Engineer: The target is a DUF2283 domain-containing protein from Oscillatoriales: MEITVDNAVDAAYIRLSSSEIVDSETVSDDIIFDYDKDDRVIGVEVLRFSRQQLDNLLKTIPFESESQKSELINLWNFKRAIA

The binder starts as this nanobody: QVQLVESGGGLVQAGGSLRLSCAASGFTIRLFTVYWYRQAPGKEREWVAAIISSSDRTEYADSVKGRFTISRDNAKNTVYLQMNSLKPEDTAVYYCYVLSYGPYWGQGTQVTVSA

The predicted pose of the binder on its target:
Amino acid sequence: MEITVDNAVDAAYIRLSSSEIVDSETVSDDIIFDYDKDDRVIGVEVLRFSRQQLDNLLKTIPFESESQKSELINLWNFKRAIA
Amino acid sequence: QVQLVESGGGLVQAGGSLRLSCAASGFTIRLFTVYWYRQAPGKEREWVAAIISSSDRTEYADSVKGRFTISRDNAKNTVYLQMNSLKPEDTAVYYCYVLSYGPYWGQGTQVTVSA
Repeated sequence: MEITVDNAVDAAYIRLSSSEIVDSETVSDDIIFDYDKDDRVIGVEVLRFSRQQLDNLLKTIPFESESQKSELINLWNFKRAIA
Repeated sequence: QVQLVESGGGLVQAGGSLRLSCAASGFTIRLFTVYWYRQAPGKEREWVAAIISSSDRTEYADSVKGRFTISRDNAKNTVYLQMNSLKPEDTAVYYCYVLSYGPYWGQGTQVTVSA
């Protein structure tokens, strides 16, 4: 898993998988899901990153495992701490 | 092979207009948020505009609101930046950028606005 942040636009991209993106959906005003051919969520675009709450993302993202969820918590907290 | 190619730059007098293009190959541009950045000599890259993936939502920097319009043509796999009422301070190399593929910058296109 990888999180890329662009502070100039206040946006982040959460890469959950290296699979090819074949579809995309706005699931809320500031959250976009990218899907692979099997309808798995493989990436998440986060707009207004500085205003987003981690708890909301954790409720929204359909994690495949608790391990995946834990990895996001650690990476997100790190990216917010160095912002 | 993912690639972005900017074009449409040139020399124009203040008050003039230009239309920049960002043509994508190797991916479907509709599925990605595309950002326009610019870099003037001796300055940091500056965000200009964005068009949000799979939507008609657009965002602009305050310095260009009301003058610049970003749009997308899915049939041509291309994003456009319509620049009107150009000013000398708009002089820069303009880049398109896609965050979700990492730092994939295009080659850039030079815009020069003379007084």

Every structure and effect on binding here is computed rather than measured.

Numbering sequentially along each chain, the binder's L99 in CDR3 rests against target T4, A11, A12 and Y13. What does L99M do?

Analyst: Predicted binding is about the same, so leucine stays. Methionine keeps target A11, A12 and Y13 and trades T4 for D6. One aliphatic side chain seems to serve as well as the other.

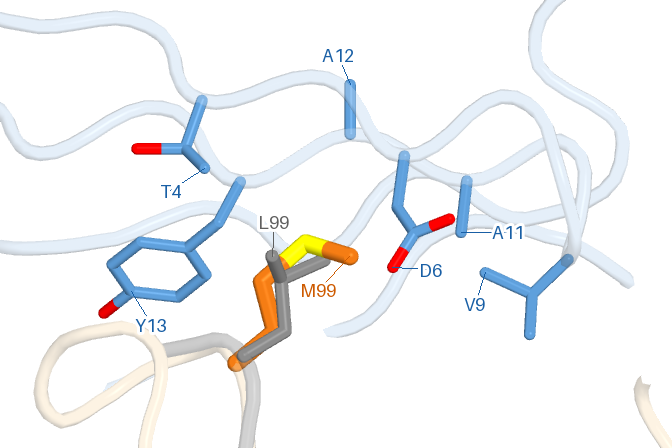
L99M near target T4, D6, A11, A12 and Y13, with the old side chain gray, the new one orange and target residues blue. The close-ups each come from a single predicted structure, whose polar contacts are dashed; the text counts only contacts that most of the models share.

Engineer: In CDR2, S54 hydrogen-bonds to target S24. What about changing it along with that leucine, as S54Q+L99W?

Analyst: The modelled interaction gets weaker. Glutamine loses the hydrogen bond, while tryptophan keeps target T4 and Y13, adds a backbone bond to R15 and leaves A11 and A12. The ring may fit poorly beside those alanines, but either change could be responsible.

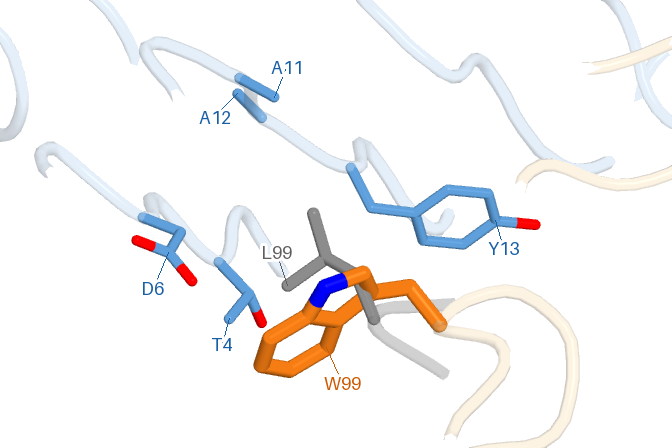
L99W with target T4, D6, A11, A12 and Y13.

Engineer: S53 in CDR2 only grazes target S24, T26, I32 and E45. How does S53N fare?

Analyst: It gives a predicted loss. Asparagine gains a hydrogen bond to target T26, so the contacts don't explain the result.

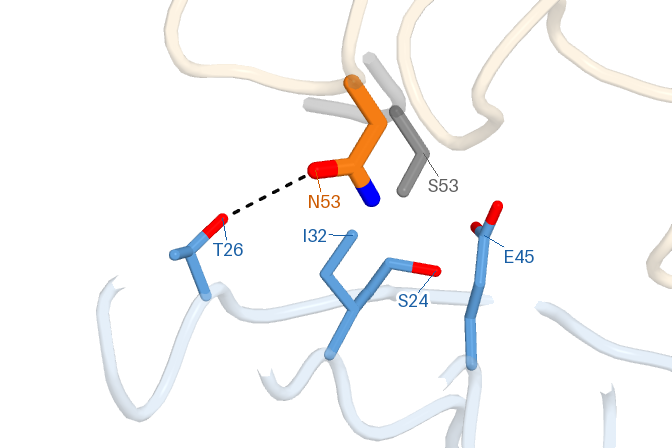
S53N among target S24, T26, I32 and E45.

Engineer: And S53L, at the same lightly engaged serine?

Analyst: Predicted binding is weaker, although leucine lies against target S24, E25, T26 and I32. With polar and hydrophobic replacements both losing, this position may prefer a small residue.

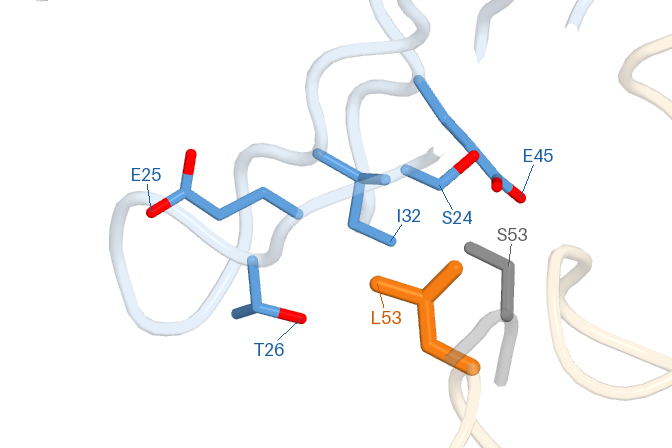
S53L beside target S24, E25, T26 and I32.

Engineer: Y35 in CDR1 touches target V9 and hydrogen-bonds to E45. What happens with Y35W?

Analyst: The modelled interaction gets stronger, and this mutant becomes the parent sequence. Tryptophan gives up the hydrogen bond but spans target V9, A11 and L47. Covering that hydrophobic patch probably outweighs the lost bond.

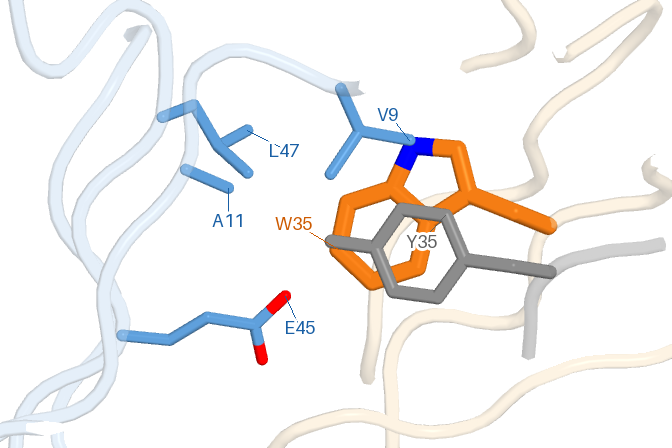
Y35W with target V9, A11, E45 and L47.

Engineer: S55K+L99F changes a CDR2 serine that skims target T26, plus the leucine beside target A11 and A12. What follows?

Analyst: A large predicted loss. Lysine finds no lasting partner, while phenylalanine contacts target T4, V5, D6, A11, A12 and Y13. Those contacts offer no clear explanation, and the two effects can't be separated.

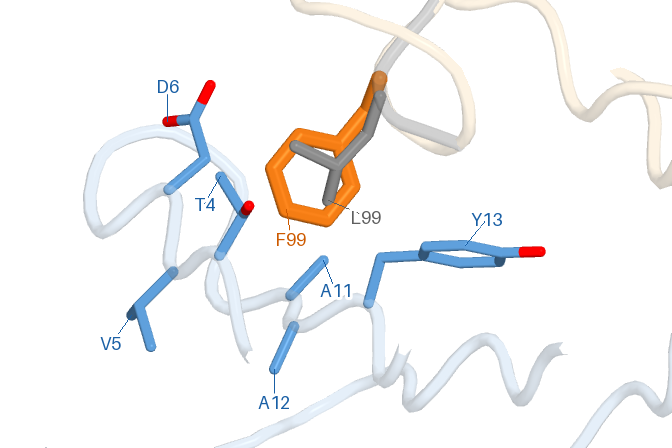
L99F near target T4, V5, D6, A11, A12 and Y13.

Engineer: Binder S54 now leans on target S24, and Y97 in CDR3 touches and hydrogen-bonds to target D6. What about S54L+Y97M?

Analyst: Predicted binding is stronger, and both changes enter the parent sequence. Leucine covers target S24 and E25, whereas methionine hardly reaches D6. The wider packing at binder position 54 may help, though this pair doesn't isolate it.

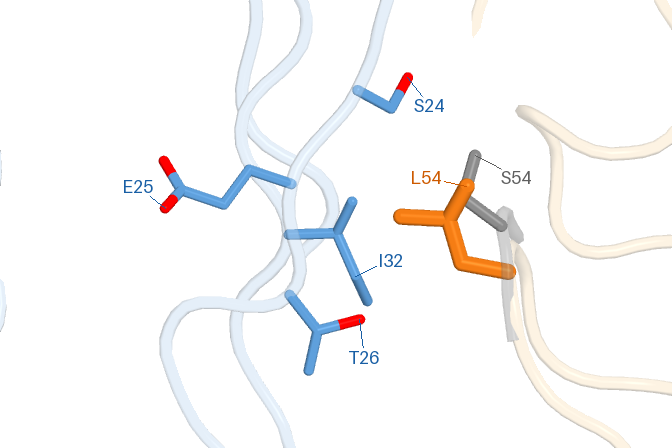
S54L beside target S24, E25, T26 and I32.

Engineer: W35F+L54Y replaces the tryptophan on target V9, A11 and L47 and the leucine on target S24 and E25. How does it compare?

Analyst: The modelled interaction gets much weaker. Phenylalanine retains only target V9, and tyrosine only target S24. Reduced packing at either site or both is a plausible cause.

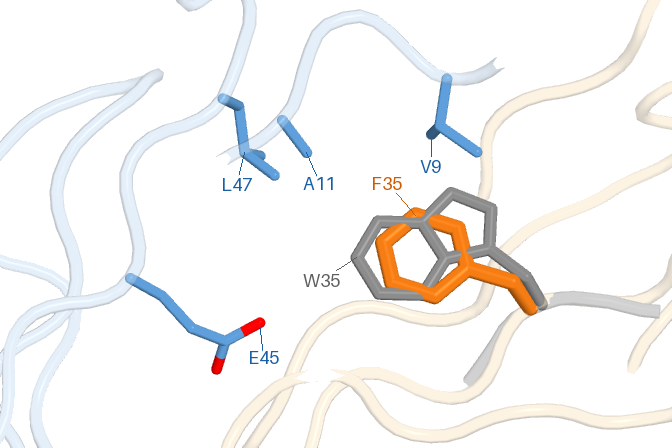
W35F with target V9, A11, E45 and L47.

Engineer: In CDR3, S100 touches target Y13 and makes a backbone hydrogen bond to R15, while binder Y101 meets target I21. What does S100H+Y101D do?

Analyst: Predicted binding is far weaker. Neither new residue keeps a stable contact, which suggests this stretch of the loop loses its hold. Which change matters more is unresolved.

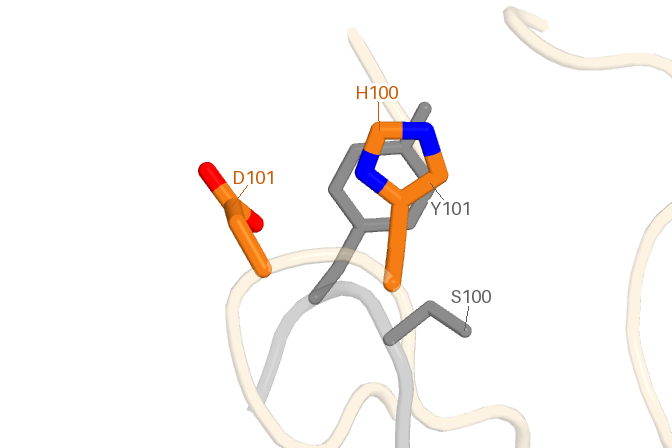
S100H+Y101D, with the old binder laid onto the new pose and no target residue close enough to draw.

Engineer: G102 in CDR3 just brushes target T4. And G102L?

Analyst: The modelled interaction is essentially unchanged, so glycine stays. Leucine settles against target T4, but binder Y101 loses target I21, and the two effects may cancel.

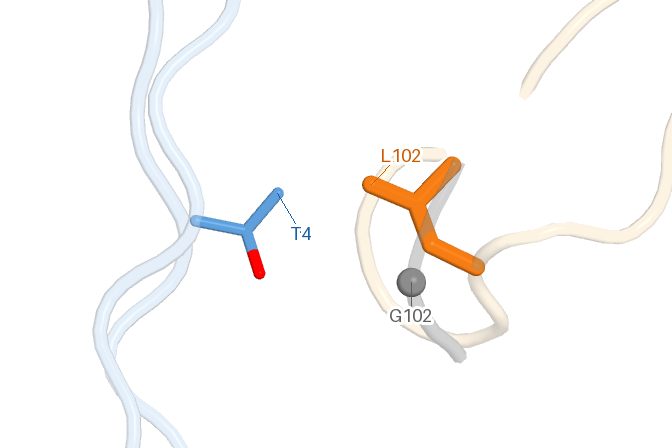
G102L next to target T4.

Engineer: T33 in CDR1 hydrogen-bonds to target E45 through both backbone and side chain. What comes of T33P?

Analyst: A large predicted loss, and the binder can't be placed reliably. Proline has neither a backbone NH nor a hydroxyl, so it probably forfeits both bonds and may distort the backbone too.

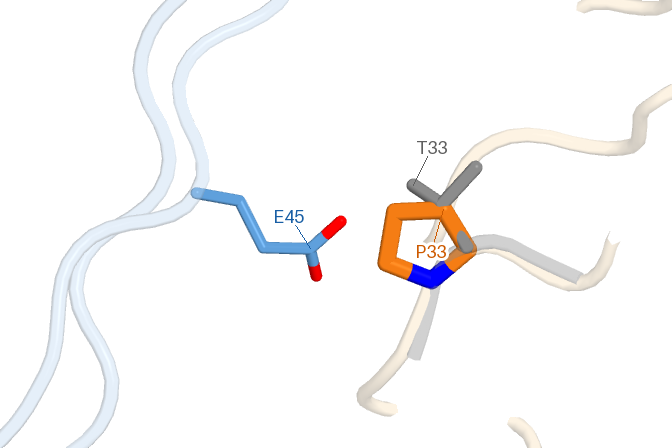
T33P laid onto the parent's pose, near target E45.

Engineer: Binder S53 lightly touches target T26, I32 and E45, and binder L99 now sits on target D6, A11 and A12. What about S53N+L99Y?

Analyst: Predicted binding is much weaker, with no dependable pose to read contacts from. S53N already loses alone in an earlier parent, so tyrosine's share is unclear. Every mutant so far with an aromatic residue at binder position 99 loses, but each carries a second change.

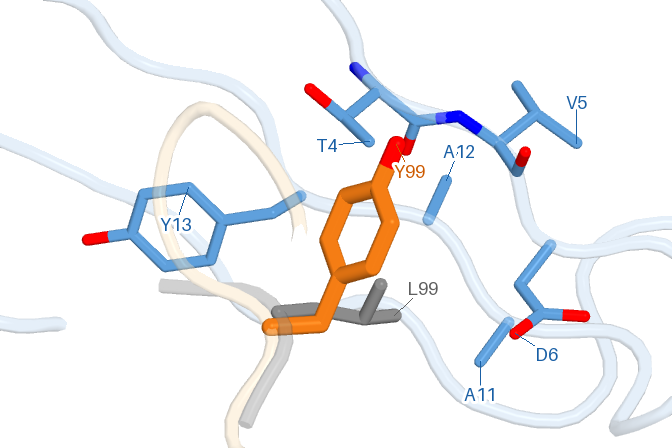
L99Y laid onto the parent's pose, near target D6, A11, A12 and Y13.

Engineer: S100E+P103Q alters the serine at target Y13 and R15, and a CDR3 proline resting on target T4. What is the result?

Analyst: A predicted gain, making this the parent sequence. Glutamine hydrogen-bonds to target D6. Glutamate keeps target Y13 and the backbone bond to R15 and adds I21, though it sits near the like charges of D34 and E45. The new contacts seem to outweigh any repulsion, but neither change can take the credit alone.

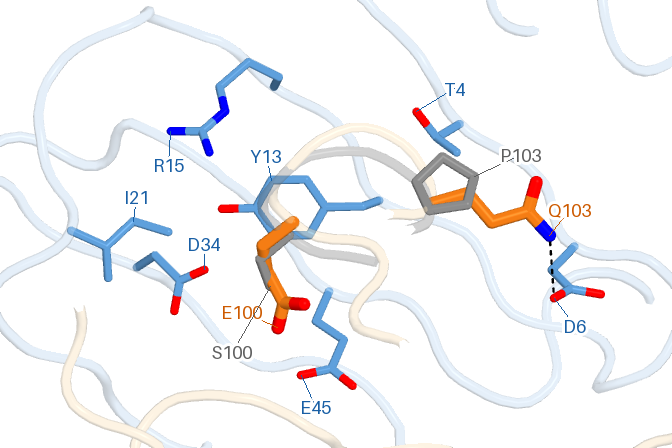
S100E+P103Q with target T4, D6, Y13, R15, I21, D34 and E45.

Engineer: L31 in CDR1 lies along target V22, D23 and S24. How does L31K do?

Analyst: The modelled interaction gets far weaker, and the pose becomes uncertain. Despite the negative charge on target D23, this stretch seems to favor leucine's nonpolar packing over a charged side chain.

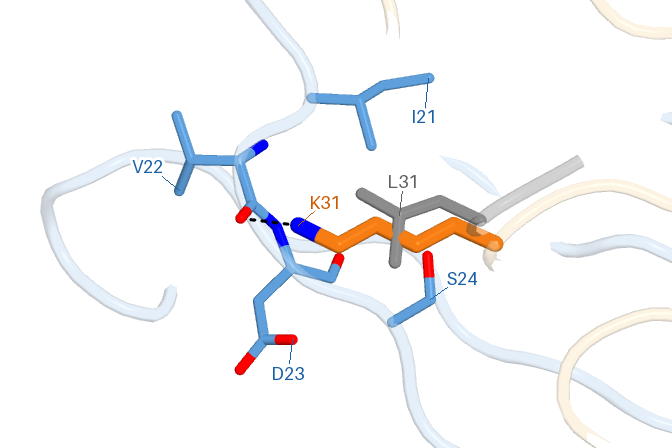
L31K near target I21, V22, D23 and S24.

Engineer: Binder T33 bonds to target E45. R57 in CDR2 hydrogen-bonds to the backbone of target D29 and forms a salt bridge with D30, close to the like charge of R48. What about T33R+R57I?

Analyst: The predicted loss is large, with no trustworthy pose. Isoleucine can't reproduce arginine's polar contacts, and arginine may be too long for threonine's place. Either could account for it.

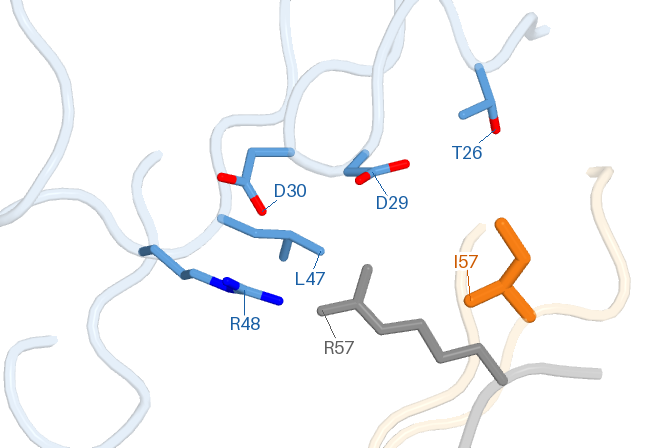
R57I near target D29, D30, L47 and R48.

Engineer: Binder E100 touches target Y13 and I21, with its backbone bonded to R15. What does E100G do?

Analyst: Predicted binding holds about level, and glutamate stays. Glycine loses the packing but keeps the backbone bond and removes the charge near target D34 and E45. The backbone may be what counts here, hinting that P103Q drives the earlier gain.

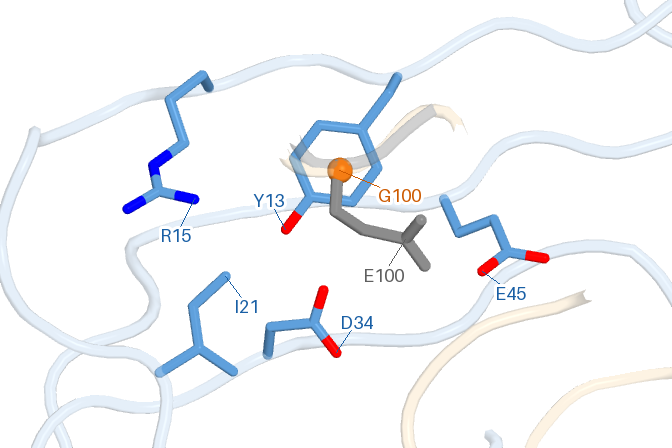
E100G with target Y13, R15, I21, D34 and E45.

Engineer: And L54G, where the leucine covers target S24 and E25?

Analyst: The modelled interaction gets much weaker. Glycine makes no persistent contact. This single change supports a role for leucine's packing, although added loop flexibility could also contribute.

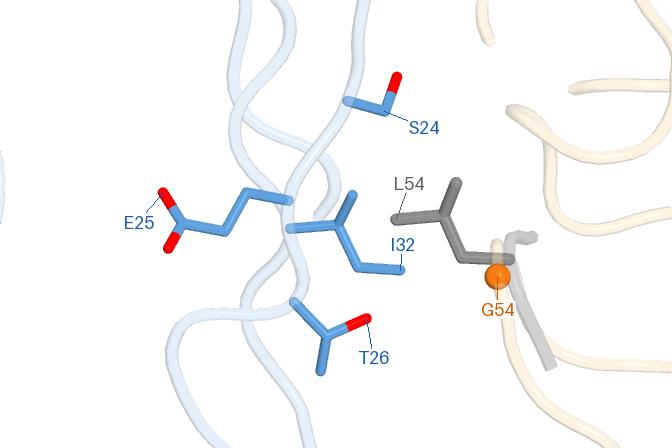
L54G beside target S24, E25, T26 and I32.

Engineer: Binder W35 spans target V9, A11 and L47. What happens with W35L?

Analyst: A large predicted loss. The binder adopts a different pose, with leucine against target F78. Hydrophobicity alone seems insufficient, and the original patch probably needs tryptophan's breadth.

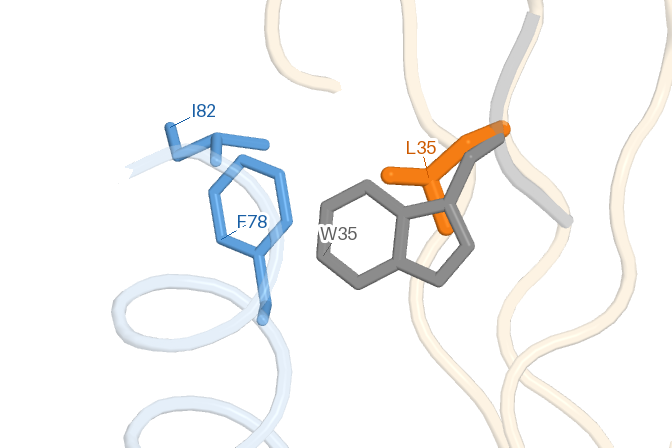
W35L near target F78 and I82, with the old binder laid onto the new pose.

Engineer: Binder Q103 hydrogen-bonds to target D6. How does Q103R compare?

Analyst: Predicted binding is stronger, and the change is kept. Arginine lies against target T4 and D6 and forms a salt bridge with D6. Its reach and positive charge likely suit that aspartate better than a neutral amide does.

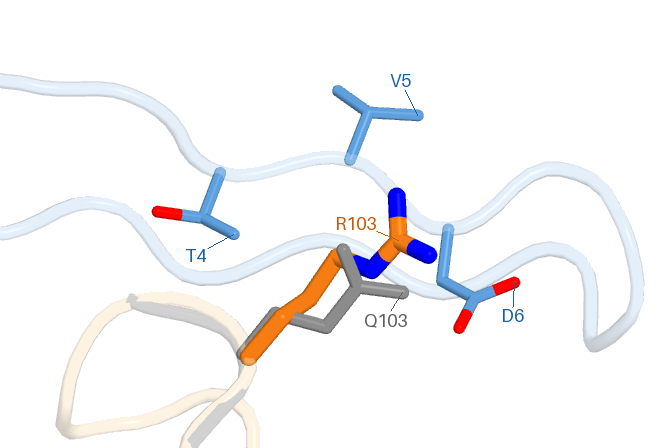
Q103R with target T4, V5 and D6.

Engineer: Which design is best overall?

Analyst: The one carrying Y35W+S54L+Y97M+S100E+P103R relative to the start, with far stronger predicted binding and a confidently modelled interface: QVQLVESGGGLVQAGGSLRLSCAASGFTIRLFTVWWYRQAPGKEREWVAAIISLSDRTEYADSVKGRFTISRDNAKNTVYLQMNSLKPEDTAVYYCMVLEYGRYWGQGTQVTVSA

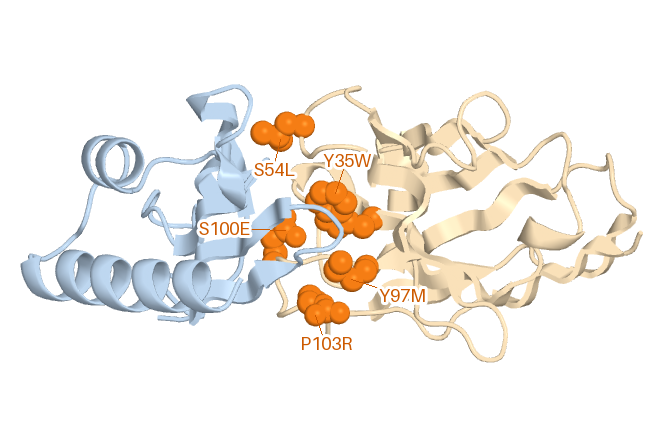
The whole final complex, target pale blue and binder pale orange, with side chains that differ from the start as orange spheres.

Engineer: What does this target want from a binder?

Analyst: The predictions favor a broad tryptophan at binder position 35 over target V9, A11 and L47, leucines at binder positions 31 and 54 along target V22 to E25, and arginine at binder position 103 to pair with target D6. They also favor keeping the polar contacts of binder T33 with target E45 and of binder R57 with target D29 and D30, though R57 is never changed alone.

Elsewhere on the binder, they prefer a small serine at 53 and leucine or methionine at 99. At 100, the backbone bond to target R15 appears to matter more than the side chain.

They argue against lysine at binder position 31, proline at 33, smaller residues at 35, larger ones at 53 and glycine at 54. Aromatic residues at 99 and S100H+Y101D also look unfavorable, though that evidence comes only from paired changes.